# Designing a minibinder against an M67 family peptidase

Target, an M67 family peptidase from Lachnospiraceae (possibly a single domain): MIYIRYKEYCAILDYCKSQLPIEACGLLGGKKEEGNCYVEKVYFLSNVEKSRNHFSMIPREQFQAAKDMRRDGHELLGNFHSHPCGKPWPSREDKRLACDTNLIYFIISLMERENPQLKAYTYDQKKNAICEEFKVIK

Starting binder, 64 residues: RAAYGNIIPGIVRELSRAKEPITEEEVEKMKEKVEEYFDELGVPEEEREKLRKEVDKGLKEFQQ

The predicted pose of the binder on its target:
Amino acid sequence: MIYIRYKEYCAILDYCKSQLPIEACGLLGGKKEEGNCYVEKVYFLSNVEKSRNHFSMIPREQFQAAKDMRRDGHELLGNFHSHPCGKPWPSREDKRLACDTNLIYFIISLMERENPQLKAYTYDQKKNAICEEFKVIK
Amino acid sequence: RAAYGNIIPGIVRELSRAKEPITEEEVEKMKEKVEEYFDELGVPEEEREKLRKEVDKGLKEFQQ
């Protein structure tokens, strides 16, 4: 099961809204215990594309996040990006660029600004998206 | 222009789990994985060279 603390869940949504109209993105650090994933820290990364429908994260910022995860006893669990005007479904480009079957890929739709939707996906070796259940915990 | 910086999360995941300092063997395996991603996605050579430099810098920080 995937668990996200309420504080982190709210921070992701607020950050994605603050970046409108461009796509927001970042990394998710946390712990794996007994078959469960616990998202415990969010890293808000620069989107160098500054685009409403594309995102690109800077490698240096990703390495810095990995270093910080090591210090906190965390590992990289996944990433997120927003769709300012689209549904919370992976695009063809999202699927093509999903190169790690061990990561969780979160997509936040802001198509309805007052009703943001967060979805989690994993991908198999053929790039098929599998919608994963997650729970927000306190 | 494609979001090629997004293909390194698998290496970032390995680094987030690695014991420091990482070995030369671990560095080489990570570089090979990046090259496999370049081939899979058809990354243009100019972008490969930029990413190789960034990956080299990042991996060196885990060897210290």

The site includes a helical face of the target bearing P59, Q62, F63, A66, K67 and R70. Around it lie the target's strand residues E75, L76 and K127, its loop residues F55 to M57 and C99 to L103, and a helix carrying R96 and L97. The binder has three helices. Helix 1 lies across the site, helix 2 reaches toward target R96 and C99, and helix 3 meets the helical face.

All structures and binding effects here come from computation, not experiment. Each trial modifies the parent sequence, the best design so far, and its substitutions are carried forward only if predicted binding improves.

## Trial 1: P9L

The P9L variant is built from the starting binder and is predicted to be the stronger binder. In helix 1, proline only grazes the target, whereas leucine rests against target M57 and L103. Leucine probably helps by filling this hydrophobic space and by restoring the backbone NH that proline denies a helix. P9L joins the parent sequence.

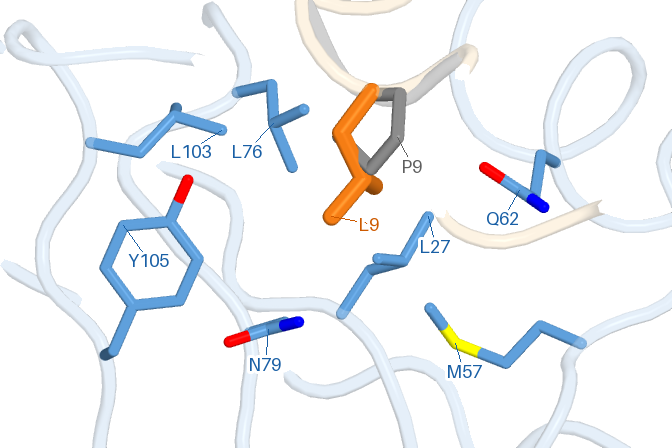
P9L near target M57, L76 and L103, with the old side chain in gray, the new one in orange and target residues in blue. These views use one predicted model apiece and draw its polar contacts as dashes; the text follows the consensus of the predictions, so the two can differ.

## Trial 2: I8N, L41V, F62N

Here I8N, L41V and F62N are examined together, and predicted binding is diminished. Binder position 8 loses its hold on target P59, Q62 and F63. In helix 3, N62 trades broad aromatic packing for hydrogen bonds to target R70 and the F63 backbone, while binder V41 packs less extensively than leucine. Lost hydrophobic contact is a plausible cause, though no single substitution can be blamed.

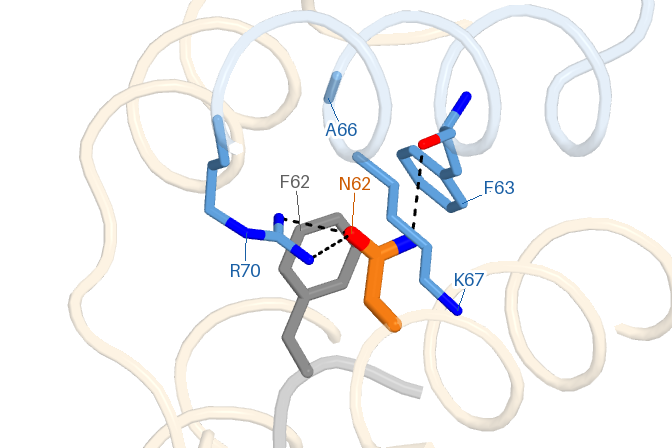
F62N beside target F63, A66, K67 and R70.

## Trial 3: A3P, Y4F, N6H

The binder with A3P, Y4F and N6H is predicted to be a stronger hit than the parent sequence. Near its N-terminus, P3 now meets target L97 and F4 meets target P59. Binder H6 gives up asparagine's hydrogen bonds to the target backbone and lies against target F55 and L97, while binder G5 gains a backbone-to-backbone hydrogen bond with target M57. The rings appear to suit these nonpolar surfaces, and all three substitutions are carried forward.

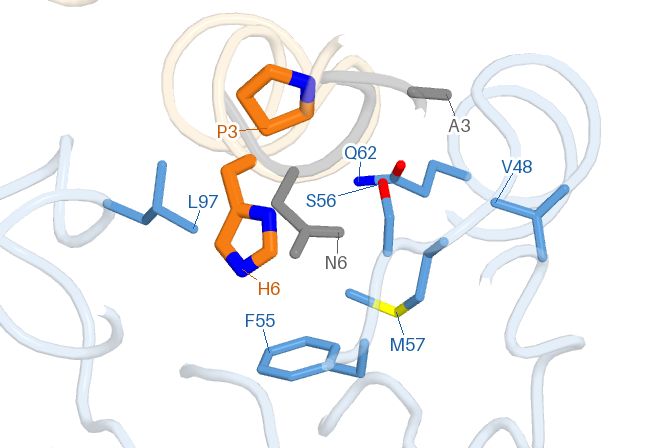
N6H and A3P near target F55, S56, M57 and L97.

## Trial 4: V12I, A18I, Y37K

The variant carrying V12I, A18I and Y37K is modelled as neither stronger nor weaker. Binder I12 touches target Q62, F63 and L76, just as valine does. Binder positions 18 and 37 keep their hydrogen bonds to target R70 and C99, respectively, so the interface changes little.

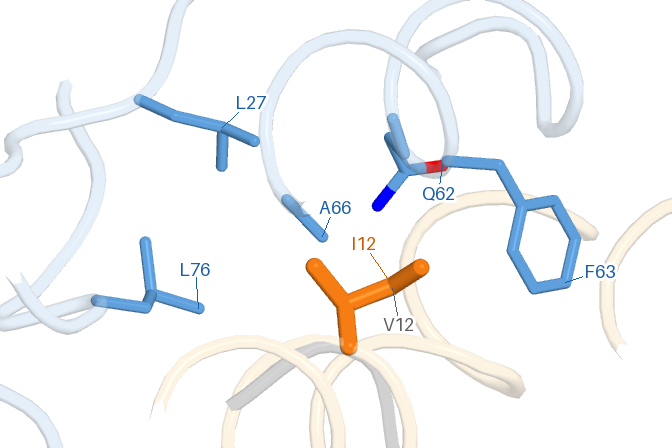
V12I among target Q62, F63 and L76.

## Trial 5: R17Y

Here R17Y is examined, and predicted binding is essentially unaffected. At the end of helix 1, tyrosine still leans on target E75 but cannot form arginine's salt bridge. That charge pair seems dispensable.

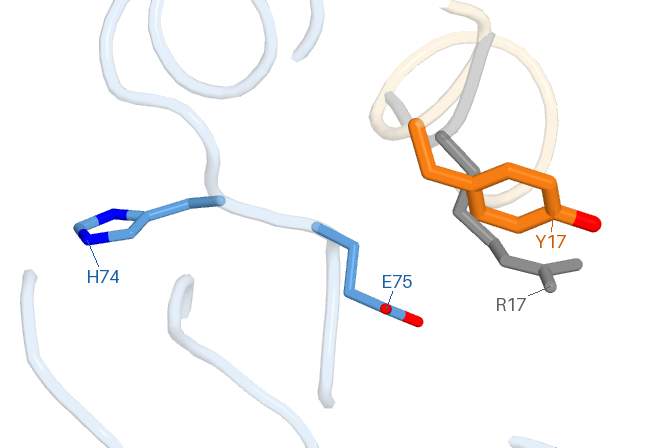
R17Y beside target H74 and E75.

## Trial 6: R13H

With R13H, the binder is expected to be comparable to the parent sequence. Histidine keeps this helix 1 position in contact with target L76, N102 and L103. The salt bridge to target D100 becomes a hydrogen bond, at no evident cost.

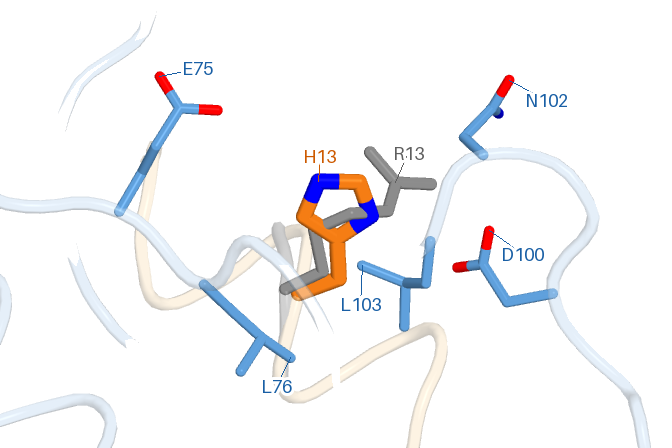
R13H near target L76, D100, N102 and L103.

## Trial 7: H6Y, K33M, L51I

The H6Y, K33M and L51I variant is predicted to bind far more weakly. Binder Y6 adds a contact with target Y105, but the neighboring G5 loses its bond to target M57. In helix 3, I51 loses target P59, while binder position 33 stays off the interface. The larger ring may displace helix 1, although its effect is not isolated.

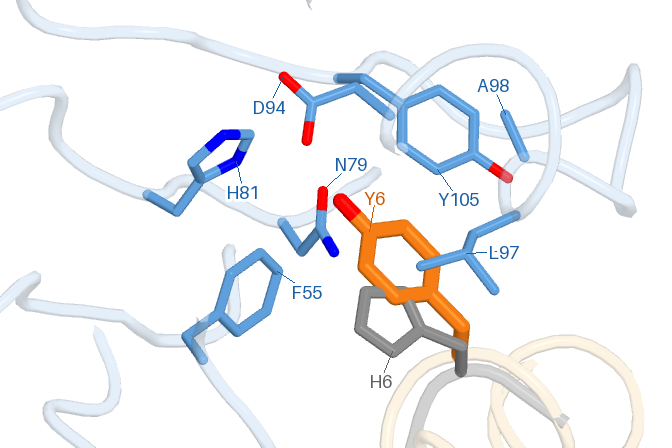
H6Y among target F55, L97 and Y105.

## Trial 8: I8Y

I8Y is examined alone, and it greatly diminishes predicted binding. Tyrosine still touches target P59 and F63 but loses Q62. Binder F4 also leaves target P59, and binder G5 and Y37 lose their bonds to the target backbone. The ring is probably too bulky for a space that isoleucine fits, unsettling contacts well beyond its own.

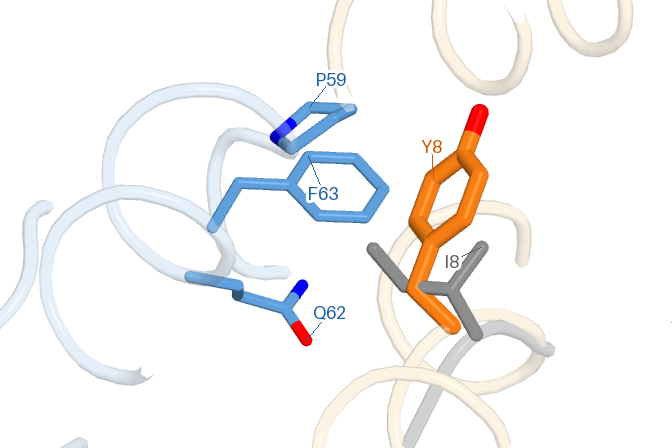
I8Y against target P59, Q62 and F63.

## Trial 9: A2G, G10D, E54D

The binder with A2G, G10D and E54D is a weaker predicted hit than the parent sequence. Its G2 gains backbone hydrogen bonds to target E49 and S56, and its D54 reaches target P59. However, binder D10 sits near the like-charged target D100, and binder P3, F4 and G5 each lose a contact. Repulsion and a more flexible N-terminus could both contribute.

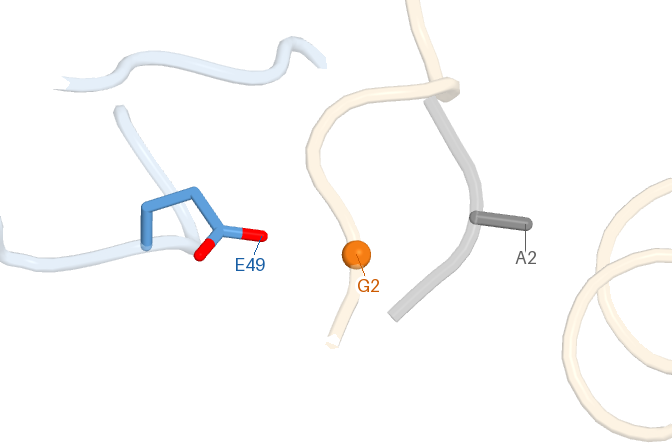
A2G near target E49.

## Trial 10: S16I, A18E, E40K

The variant with S16I, A18E and E40K is computed to be the weaker binder. Binder I16 keeps serine's packing partners but has no hydroxyl to bond with the backbone of target L76. The charge reversal at binder position 40 removes the salt bridge to target K127, while binder E18 retains its backbone bond to target R70. Either polar loss could explain the decline.

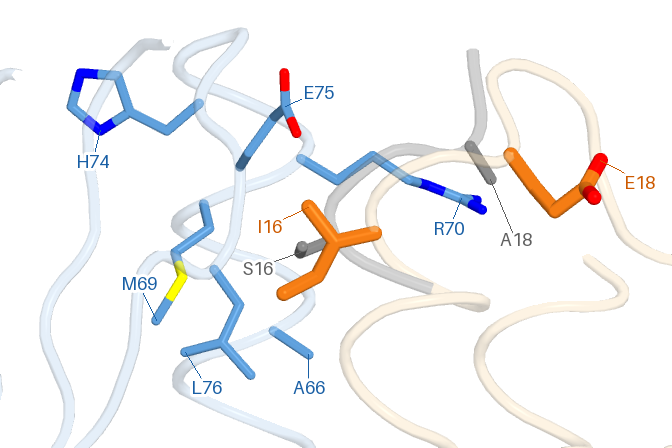
S16I and A18E near target M69, R70, E75 and L76.

## Trial 11: G10K, L41T, E61D

Here G10K, L41T and E61D are combined, and predicted binding falls sharply. Binder K10 touches target D100, and binder D61 preserves the salt bridge to target K67. In helix 2, T41 makes a backbone hydrogen bond to target R96 but loses leucine's packing against R96 and L97. Binder V12, S16 and Y37 also lose contacts, suggesting a wider shift that cannot be assigned to one substitution.

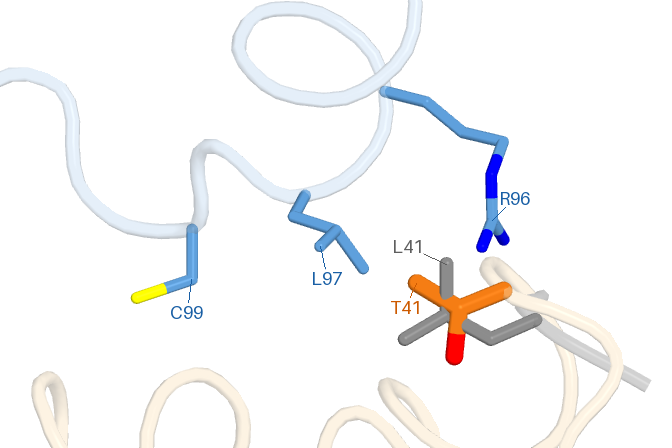
L41T near target R96, L97 and C99.

## Trial 12: R1I, R17K, L51K

With R1I, R17K and L51K, the binder is predicted to be a much weaker hit. Its first residue loses a hydrogen bond to the backbone of target V48, and its K17 forms no salt bridge with target E75. Binder K51 loses target P59, and binder G5 loses its bond to target M57. Since R17Y sheds the same salt bridge harmlessly, positions 1 and 51 are the likelier causes.

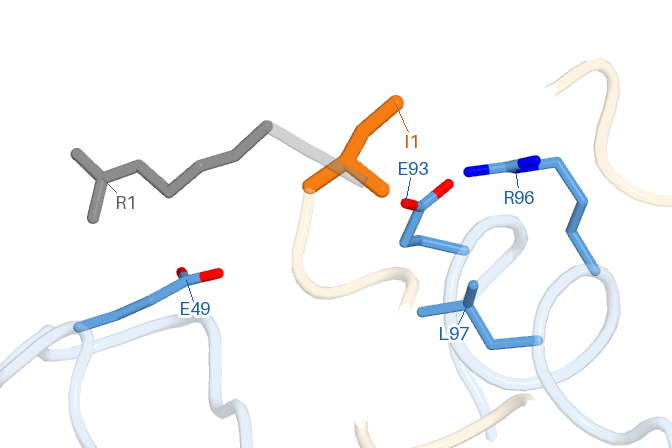
R1I near target E49, E93, R96 and L97, with the old binder laid onto the new pose.

## Trial 13: L9Y

The L9Y variant is predicted to be neither stronger nor weaker than the parent sequence. Tyrosine extends beyond target L103 to M57, N79 and Y105, while binder G5 loses its bond to target M57. These effects may cancel. Unlike position 8, this position appears to have room for a large ring.

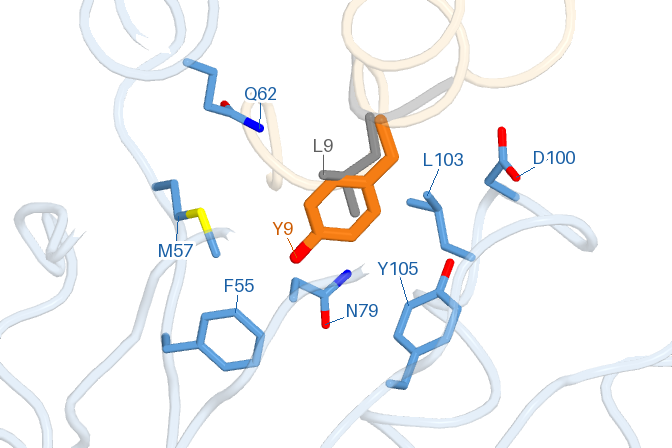
L9Y among target M57, N79, L103 and Y105.

## Trial 14: Y37K

Y37K is examined on its own and leaves computed binding about the same. From helix 2, lysine both lies against target C99 and donates a hydrogen bond to its backbone. A long chain with a donor at its tip can apparently stand in for tyrosine.

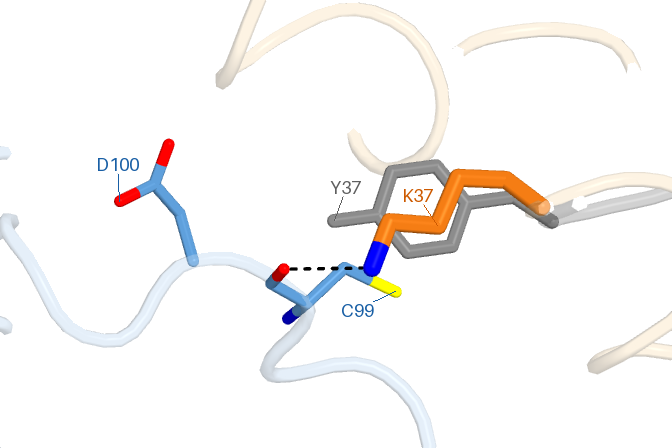
Y37K beside target C99 and D100.

## Trial 15: Y37R

The binder with Y37R is a comparable predicted hit. Arginine stays against target C99 but redirects its hydrogen bond to the backbone of target L97. It also approaches the positive target K127 without an evident net penalty.

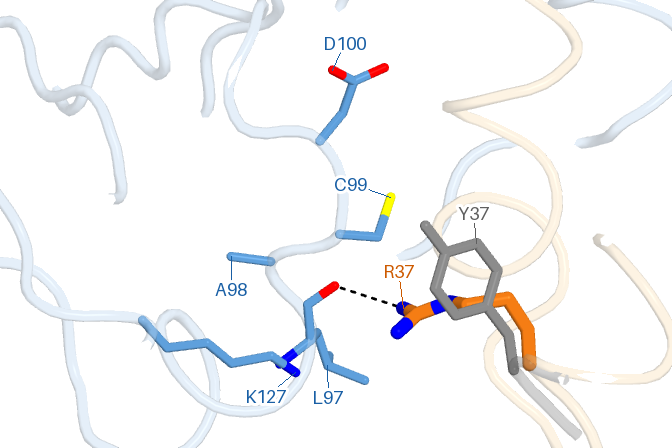
Y37R near target L97, C99 and K127.

## Trial 16: V12S, E20Q, F62W

The V12S, E20Q and F62W variant is modelled as the weaker binder. Binder S12 exchanges valine's packing for a hydrogen bond to target Q62, while binder position 20 remains peripheral. Binder I11, S12 and W62 all lose contact with target F63. Uncovering that hydrophobic ring is a plausible cost of the combination.

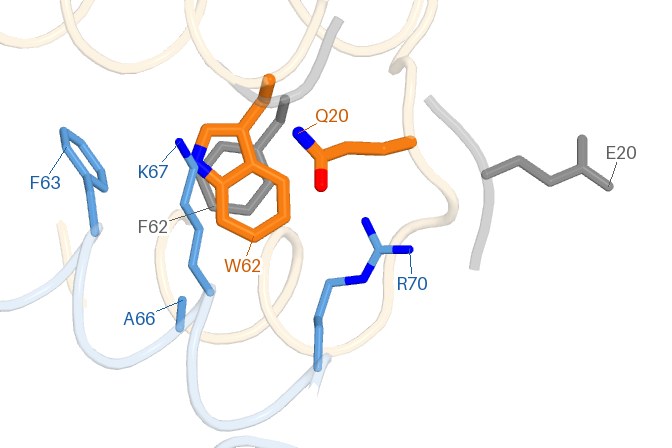
F62W and E20Q near target F63, A66, K67 and R70.

## Trial 17: H6N

Here H6N restores the starting residue, and predicted binding is diminished. Asparagine regains its hydrogen bonds to the backbone of target F55 and M57 but loses target L97. Binder F4 leaves target P59, and binder G5 loses its bond to target M57. This reversal isolates a benefit of histidine, whose compact ring may help seat the start of helix 1.

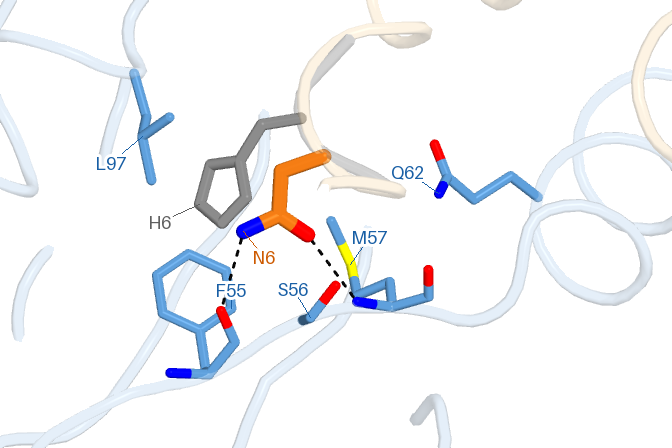
H6N near target F55, S56, M57 and L97.

## Trial 18: K31R

With K31R, the binder is expected to be on a par with the parent sequence. Neither side chain engages the target from this helix 2 position, and the positive charge is conserved.

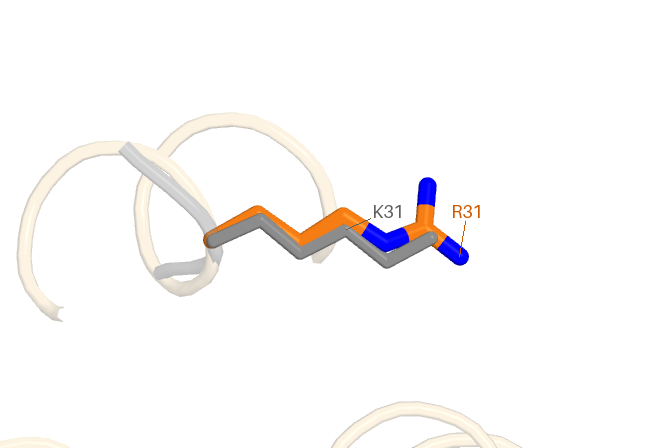
K31R, with no target residue close enough to be drawn.

## Trial 19: R13T, Y37N, E54M

The variant with R13T, Y37N and E54M is predicted to be neither stronger nor weaker. Binder T13 keeps only its contact with target L76, and binder N37 touches target C99 without a hydrogen bond. Binder M54 gains packing against target P59. Either the lost contacts matter little or the gains offset them.

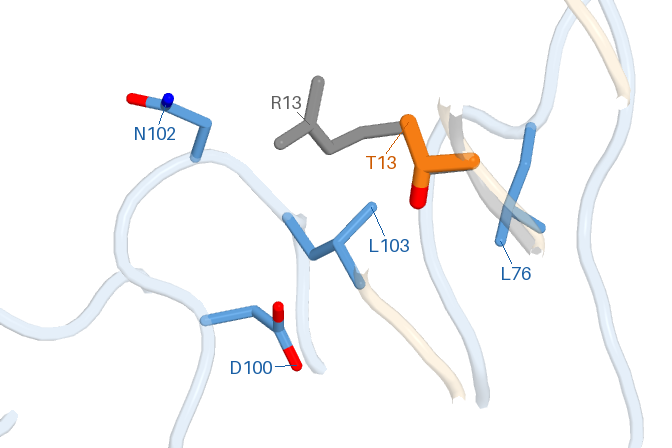
R13T near target L76, D100, N102 and L103.

## What this target wants from a binder

The best design comes from trial 3 and carries A3P, Y4F, N6H and P9L. It is predicted to bind far better than the starting binder, with a confidently modelled interface.

Final sequence: RAPFGHIILGIVRELSRAKEPITEEEVEKMKEKVEEYFDELGVPEEEREKLRKEVDKGLKEFQQ

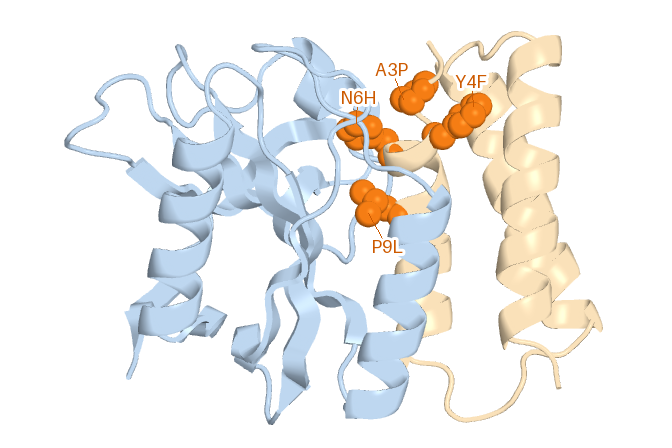
The whole final complex, with the target in pale blue, the binder in pale orange and side chains that differ from the start as orange spheres.

The predictions favor a largely hydrophobic helix 1. Binder I8, I11, V12 and L15 cover target F63, assisted by F62 from helix 3. Single substitutions give the clearest preferences: isoleucine over tyrosine at binder position 8, histidine over asparagine at 6, and leucine over proline at 9, where tyrosine does about as well.

Evidence from combined substitutions is less certain. It favors binder P3 and L41 against target L97, and binder F4 and L51 against target P59. It also supports keeping the binder's R1 and S16 for hydrogen bonds to the target backbone, and its E40 opposite target K127. Binder positions 13, 17, 31 and 37 tolerate the alternatives tried singly.

Above all, the predictions argue against a bulky ring at binder position 8. More tentatively, they disfavor tyrosine at 6, an acid at 10 beside target D100, and polar replacements for the binder's hydrophobic I8, V12, L41, L51 and F62.